# A helical minibinder on myosin-2 essential light chain

The binder covers a broad, largely hydrophobic surface of myosin-2 essential light chain from Endopterygota. This surface takes in the target's N-terminal helix, its central helices and a groove in its C-terminal half, edged by a loop. All structures and effects on binding described here are computed, not measured.

Target sequence: MSVIILLFLFLQAAYTEDQLAEFQEAFNLFDNRGDGKIQLGQVGECLRALGQNPTESDVKKCTHQLKPDERISFEVFLPIYQAISKARSGDTADDFIEGLRHFDKDASGYISSAELRHLLTTLGEKLTDEEVEQLLANMEDQQGNINYEEFVRMVMSG

Starting binder: DDDDDDDEAFLTAAAGLLASSLYFDDDGEFVFDVFKEIAEENDDPEEFATEFFIFGLQKKIRKKR

Backbone model:
């Protein structure tokens, strides 16, 4: 399964049905052959129809791997829309906060320092124990919990 | 199954980080390779999303330093 299809499946789960319908409807307006695809040169226009204002450079970056004459399916378009949307917002702090809320089972606003340390040292591109100790030294309360909104703001330096 | 809103927010966060990294980060090919490895190692979409979310968070932590 290609990475683009996996990303499409994530995005399909992330957007509401109304949002997906809006995206599909706009995409369909550019599908002049009725074959479920649009031309590479139409990607920018389709994004603008959906309220985005990408630069030509942004569109080229998102379509660089595609052949110049390649027609683009909706499954390829939706990841491009998401990337452009995030680039224009310029703020991923809410994404990290929303993601860390997944681990906050009590909806308390806090995550266990032990759990966060475990995640950061065992998954992804693992941090060392020393990196985590330095990172969390000023964030942990007396009960061993971390306010993850404050943690994200510290990480983002914003 | 009992926290649908929470799952959607988590998937949205992971998808946003992946999409932005794939197209706009200088190390997009590295992110692409990491995504493939994680997808090959995990059959459970939530475990897959968890690992990639942590990878994205770790990238921000290292850039701050």
């Amino acid at each position: 399964m290609s990475v683009i299809i996996l990303l499409f499946l994530f995005l399909q789960a992330a957007y509401t049905e109304d949002q997906l319908a809006e995206f599909q409807e706009a995409f369909n307006l550019f599908d002049n052959r009725g074959d479920g695809k649009i031309q590479l040169g139409q990607v920018g226009e389709c994004l603008r129809a959906l309220g985005q204002n990408p630069t030509e450079s942004d569109v080229k970056k998102c379509t660089h791997q595609l052949k110049p004459d390649e027609r683009i399916s909706f499954e390829v378009f939706l990841p491009i829309y998401q990337a452009i949307s995030k680039a224009r917002s310029g703020d991923t702090a809410d994404d990290f906060i929303e993601g860390l809320r997944h681990f906050d089972k009590d909806a308390s606003g806090y995550i266990s320092s032990a759990e966060l340390r475990h995640l950061l040292t065992t998954l992804g591109e693992k941090l060392t124990d020393e990196e985590v100790e330095q990172l969390l030294a000023n964030m942990e309360d007396q009960q061993g919990n971390i306010n993850y909104e404050e943690f994200v703001r510290m990480v983002m330096s914003g | 199954d009992d926290d649908d809103d929470d799952d959607e927010a988590f998937l949205t966060a992971a998808a946003g980080l992946l999409a932005s990294s794939l197209y706009f980060d200088d190390d997009g090919e590295f992110v692409f390779d990491v995504f493939k490895e994680i997808a090959e190692e995990n059959d459970d979409p939530e475990e897959f999303a968890t690992e990639f979310f942590i990878f994205g968070l770790q990238k921000k932590i290292r850039k701050k330093r």

The binder has three helices. Each design is compared with its parent, the best design up to that point.

## Along the target's N-terminal and central helices

Design 1 combines Phe10Tyr and Phe35Leu and is predicted to bind about as well as the starting parent. Tyr10, in the first helix, keeps the contacts with target Gly99 and His102, so the site appears to accept either ring. Leu35, in the second, trades target Val3 and Leu6 for Leu7. The parent stays.

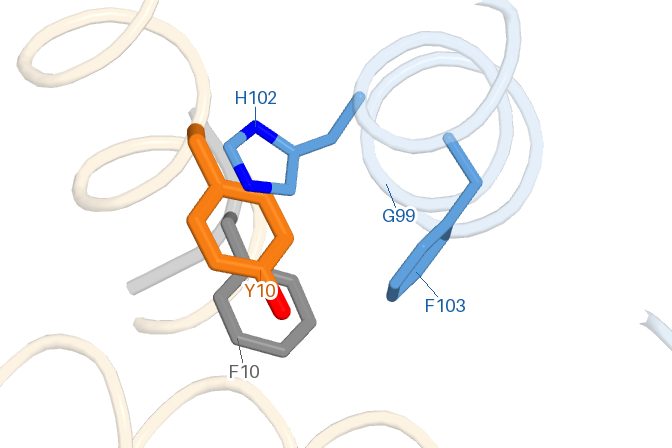
Phe10Tyr beside target Gly99, His102 and Phe103, with the old side chain gray, the new one orange and target residues blue. These views use one predicted model apiece and draw its polar contacts as dashes; the text counts only contacts that most of the models share.

With Lys36Gln and Phe48Ile, design 2 is predicted to bind better. Lys36 rested against target Val3, whereas the glutamine amide hydrogen-bonds to the backbone of target Met1 and Val3. Ile48, in the third helix, meets target Leu6 instead of Phe10, which binder Phe52 now contacts. Either replacement could be responsible, and both carry forward.

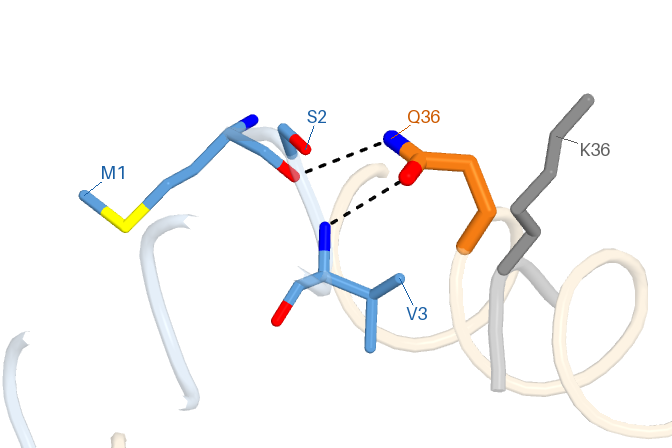
Lys36Gln beside target Met1, Ser2 and Val3.

Design 3 brings Leu11Gln, Ala49Asp and Ile54Leu, and is predicted to bind far worse. In the parent, Leu11 and Ala49 lie against target Phe10, and Ile54 against target Leu119 and Leu123. The new complex cannot be modelled reliably, so its contacts are unknown. Putting a carboxylate against a nonpolar ring is one plausible cost. All three are dropped.

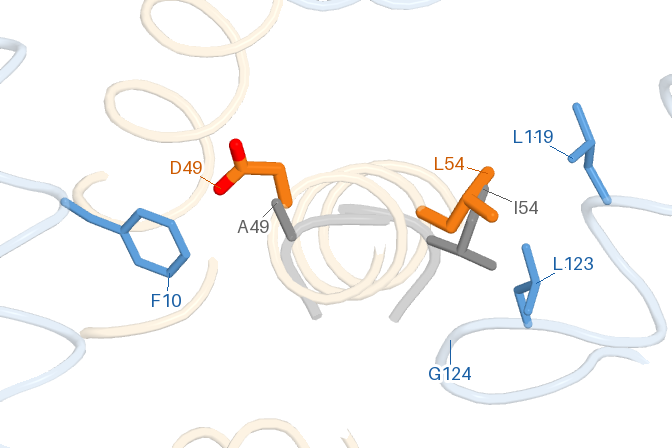
Ile54Leu and Ala49Asp with target Phe10, Leu119, Leu123 and Gly124.

Thr12Met, Phe24Leu and Leu57Ile leave predicted binding essentially unchanged in design 4. The smaller Leu24 keeps target Cys62 and Ala83 but loses Asp58, Lys61 and Ala87. Met12 adds target Tyr15, and Ile57 adds target Leu100. Gains and losses may cancel, and none is kept.

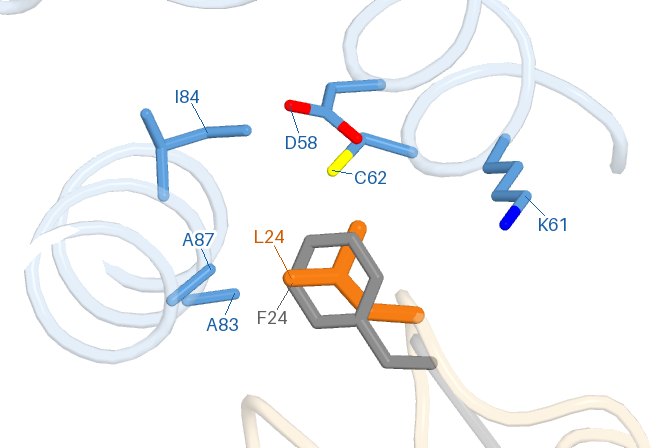
Phe24Leu among target Asp58, Lys61, Cys62, Ala83 and Ala87.

Design 5, carrying Leu11Met and Ala19Leu, is predicted to bind better and becomes the parent. Met11 preserves the contact with target Phe10. Ala19 reached only target Ala83, while leucine spans target Leu11, Pro79 and Gln82. Filling this mostly nonpolar space between helices may explain the gain, though the pair is not separated.

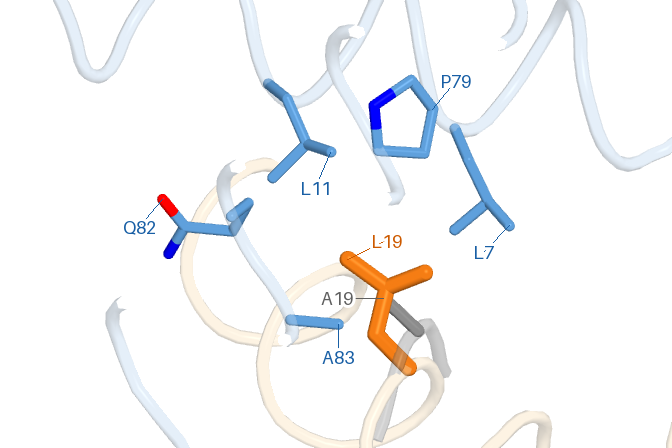
Ala19Leu among target Leu7, Leu11, Pro79, Gln82 and Ala83.

Asp7Thr, Gly16Asn and Ser20Gln together make design 6, which is predicted to bind better. Gly16 only grazed the target, but Asn16 hydrogen-bonds to target Gln82 and Asp95, an amide suiting this polar patch. Thr7 gives up a faint contact with target His102, and Gln20 gains one with target Ala87. Asn16 is the likeliest contributor, and all three carry forward.

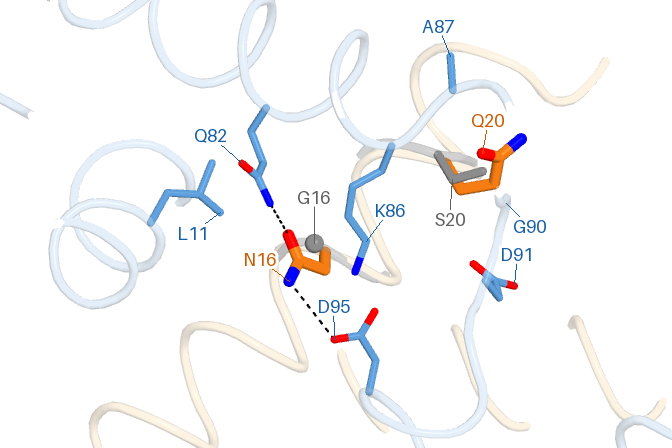
Gly16Asn and Ser20Gln near target Gln82, Lys86, Ala87 and Asp95.

## The third helix and its groove

Design 7 pairs Ala49Arg with Glu51Asp and is predicted to bind worse. Arg49 still meets target Phe10, and Asp51 retains target Leu123 and the hydrogen bond to the Gly124 backbone. Elsewhere, binder Thr12 and Glu46 lose hydrogen bonds to the target. As in design 3, a charge at position 49 may be unwelcome, but neither design isolates it. The parent stays.

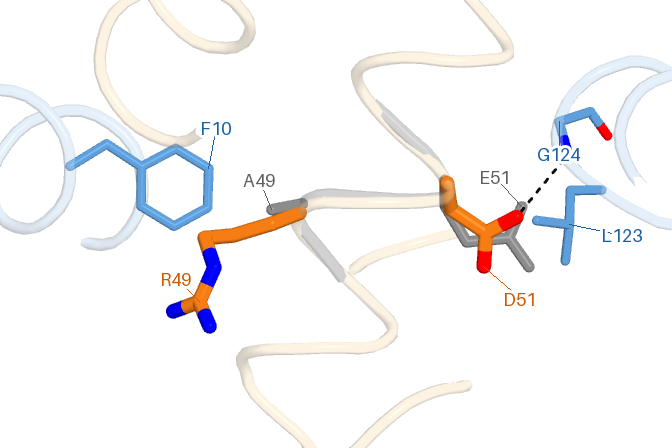
Glu51Asp and Ala49Arg with target Phe10, Leu123 and Gly124.

For Lys60Glu with Lys64Asn, design 8, the prediction is no real change in binding. Glu60 lies against target Phe96, Val155 and Met156 just as lysine did. Asn64 gives up hydrogen bonds to target Met154 and Ser157 and touches Gly158 instead. Neither is retained.

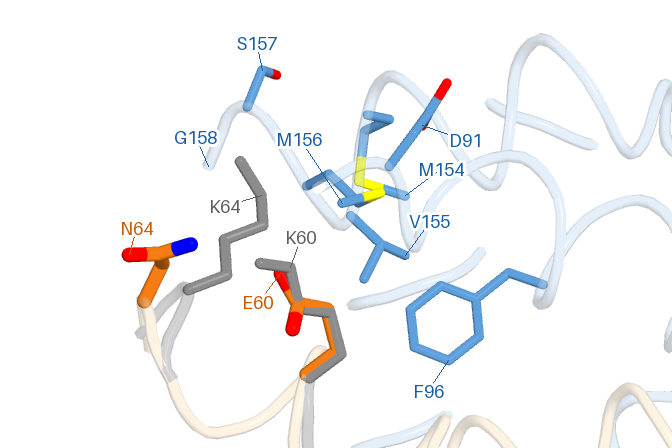
Lys60Glu and Lys64Asn near target Phe96 and Met154 through Gly158.

Design 9 joins Glu37Arg to Lys60Glu and is predicted to bind much like the parent, which stays. Position 37 has no lasting target contact with either charge. Position 60 keeps its neighbors, suggesting that its aliphatic stem matters more than its charged tip.

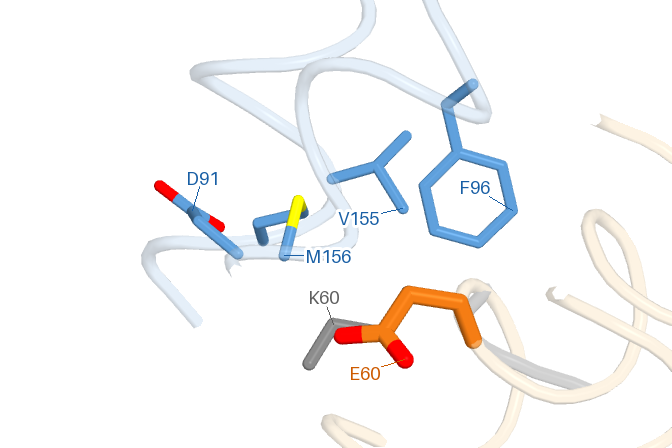
Lys60Glu near target Asp91, Phe96, Val155 and Met156.

Thr12Ala, Gly28Asn, Gln58Arg and Lys60Leu give design 10, predicted to bind worse. Gln58 hydrogen-bonded to the backbone of target Leu120, Leu123 and Glu125. Arginine exchanges Glu125 for Leu119, while binder Glu51, Ile54 and Phe55 lose nearby contacts, so it may be too long for this loop. Ala12 forfeits a hydrogen bond to the target Phe10 backbone, Asn28 is off the interface, and Leu60 keeps lysine's contacts. The set is discarded.

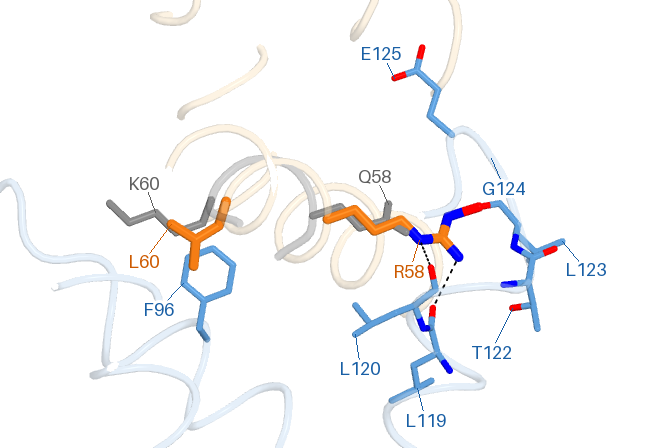
Gln58Arg and Lys60Leu with target Phe96, Leu119, Leu120, Leu123 and Glu125.

## The far end of the first helix

Design 11 makes Leu18Tyr, Leu19Asp, Leu22Ile and Phe24Tyr, and is predicted to bind far worse. Asp19 loses target Leu7, Leu11 and Pro79, and Tyr24 keeps target Lys61 but loses Cys62, Ala83 and Ala87. Tyr18 still meets target Leu7, which Ile22 no longer brushes. Polar groups probably suit these nonpolar sites poorly, though the blame cannot be divided. The parent is unchanged.

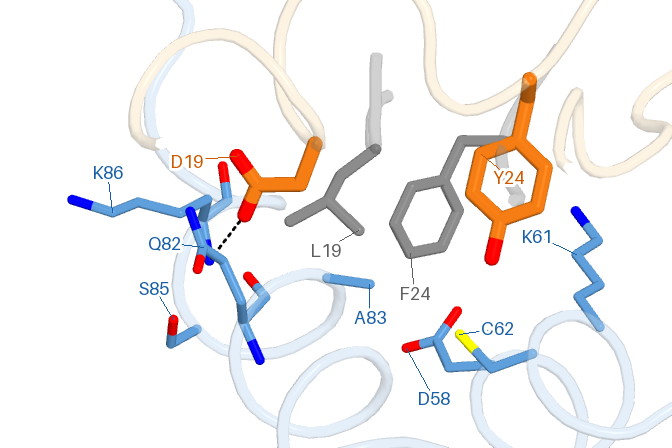
Phe24Tyr and Leu19Asp near target Lys61, Cys62, Gln82, Ala83 and Lys86.

## The edges of the interface

With Pro45Glu and Lys64Asn, design 12 is predicted to bind about the same and is set aside. Glu45 touches target Phe10 as proline did. Asn64 replaces lysine's hydrogen bonds to target Met154 and Ser157 with one to the Val155 backbone, apparently an even exchange.

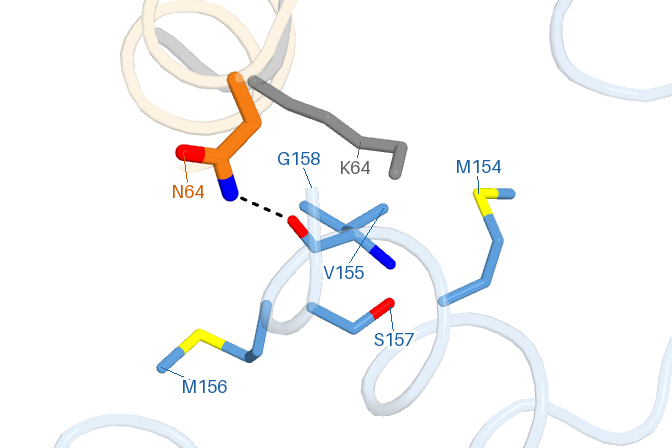
Lys64Asn beside target Met154 through Gly158.

Design 13 combines Phe35Leu and Lys64Asn and is predicted to bind better. Leu35 settles against target Val3, which phenylalanine only skimmed in this parent, and binder Gln36 also gains contact there. Asn64 behaves as in design 12. Both replacements appeared earlier in neutral designs, so the benefit may depend on context. Both carry forward.

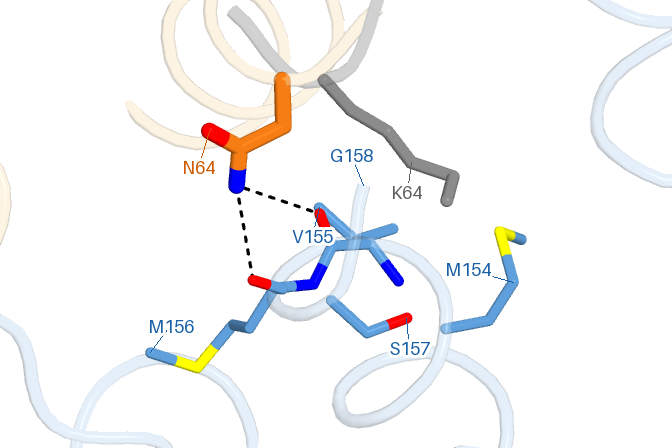
Lys64Asn with target Met154, Val155, Ser157 and Gly158.

Predicted binding holds level in design 14, with Met11Gln, Phe30Gln and Arg65Gln. Gln11 keeps the contact with target Phe10, making it a less likely cause of design 3's decline. Gln30 loses a slight contact with target Glu125, and position 65 remains marginal, shifting from target Glu131 to Leu135. None is adopted.

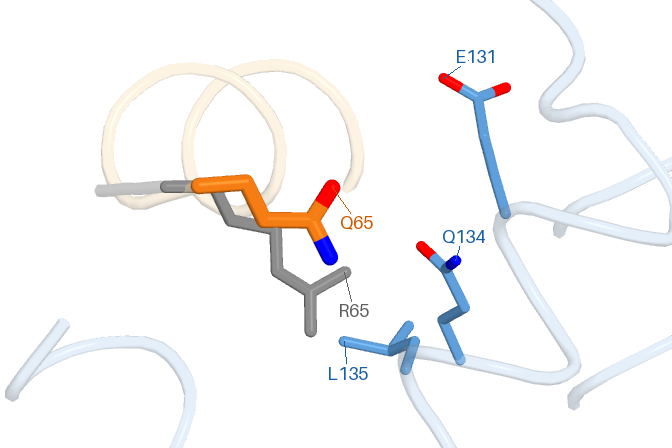
Arg65Gln near target Glu131, Gln134 and Leu135.

Design 15 introduces Asp3Phe, Thr12Ala, Phe30Tyr and Lys60Glu, and is predicted to bind better. Phe30 hardly reached target Glu125, whereas tyrosine lies against it and hydrogen-bonds to it, a plausible gain from the added hydroxyl. Phe3 stays off the interface, Ala12 loses the bond to the target Phe10 backbone, and Glu60 loses a salt bridge to target Asp91. All four pass into the parent, with no individual credit established.

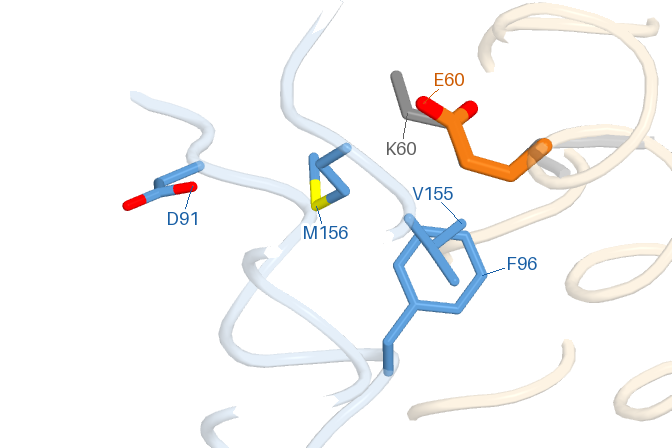
Lys60Glu with target Asp91, Phe96, Val155 and Met156.

Pro45Glu and Gly56Leu, in design 16, make no appreciable difference to predicted binding. Position 45 contacts target Leu9 either way, and the bulkier Leu56 only grazes target Phe96, as glycine did. The parent stays.

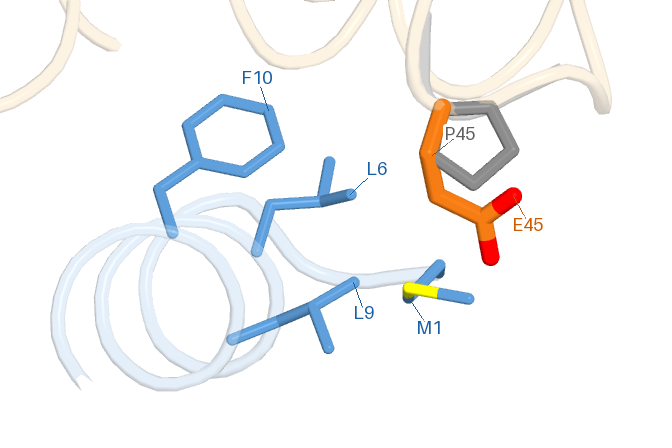
Pro45Glu near target Met1, Leu6, Leu9 and Phe10.

## What this target wants

Design 15 is the best overall. It is predicted to bind far better than the starting binder, with a confidently modelled interface.

Final binder: DDFDDDTEAFMAAAANLLLQSLYFDDDGEYVFDVLQEIAEENDDPEEIATEFFIFGLQKEIRKNR

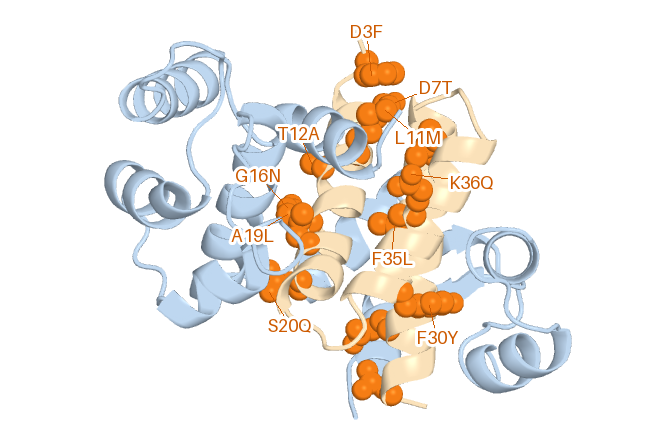
The final complex, with the target pale blue, the binder pale orange and side chains that differ from the start as orange spheres.

The predictions favor a hydrophobic core. Binder Phe53, Ile54, Leu57 and Ile61 fill the groove lined by target Phe96, Leu100, Leu120 and Val155, although Phe53 and Ile61 were never varied. An aromatic ring at binder position 10 covers target Gly99 and His102. Nonpolar side chains at 19 and 24 meet the central helices, and those at 35, 48, 49 and 52 meet the N-terminal helix.

Around this core, they favor neutral hydrogen-bonding groups: binder Asn16 by target Gln82, Tyr30 by target Glu125, and Gln58 along the target's loop backbone. Binder positions 37, 45 and 60 appear tolerant.

They argue against charge at binder positions 19 and 49, arginine at 58 and tyrosine at 24. Each of these was tried only alongside other replacements, so the cautions remain inferences.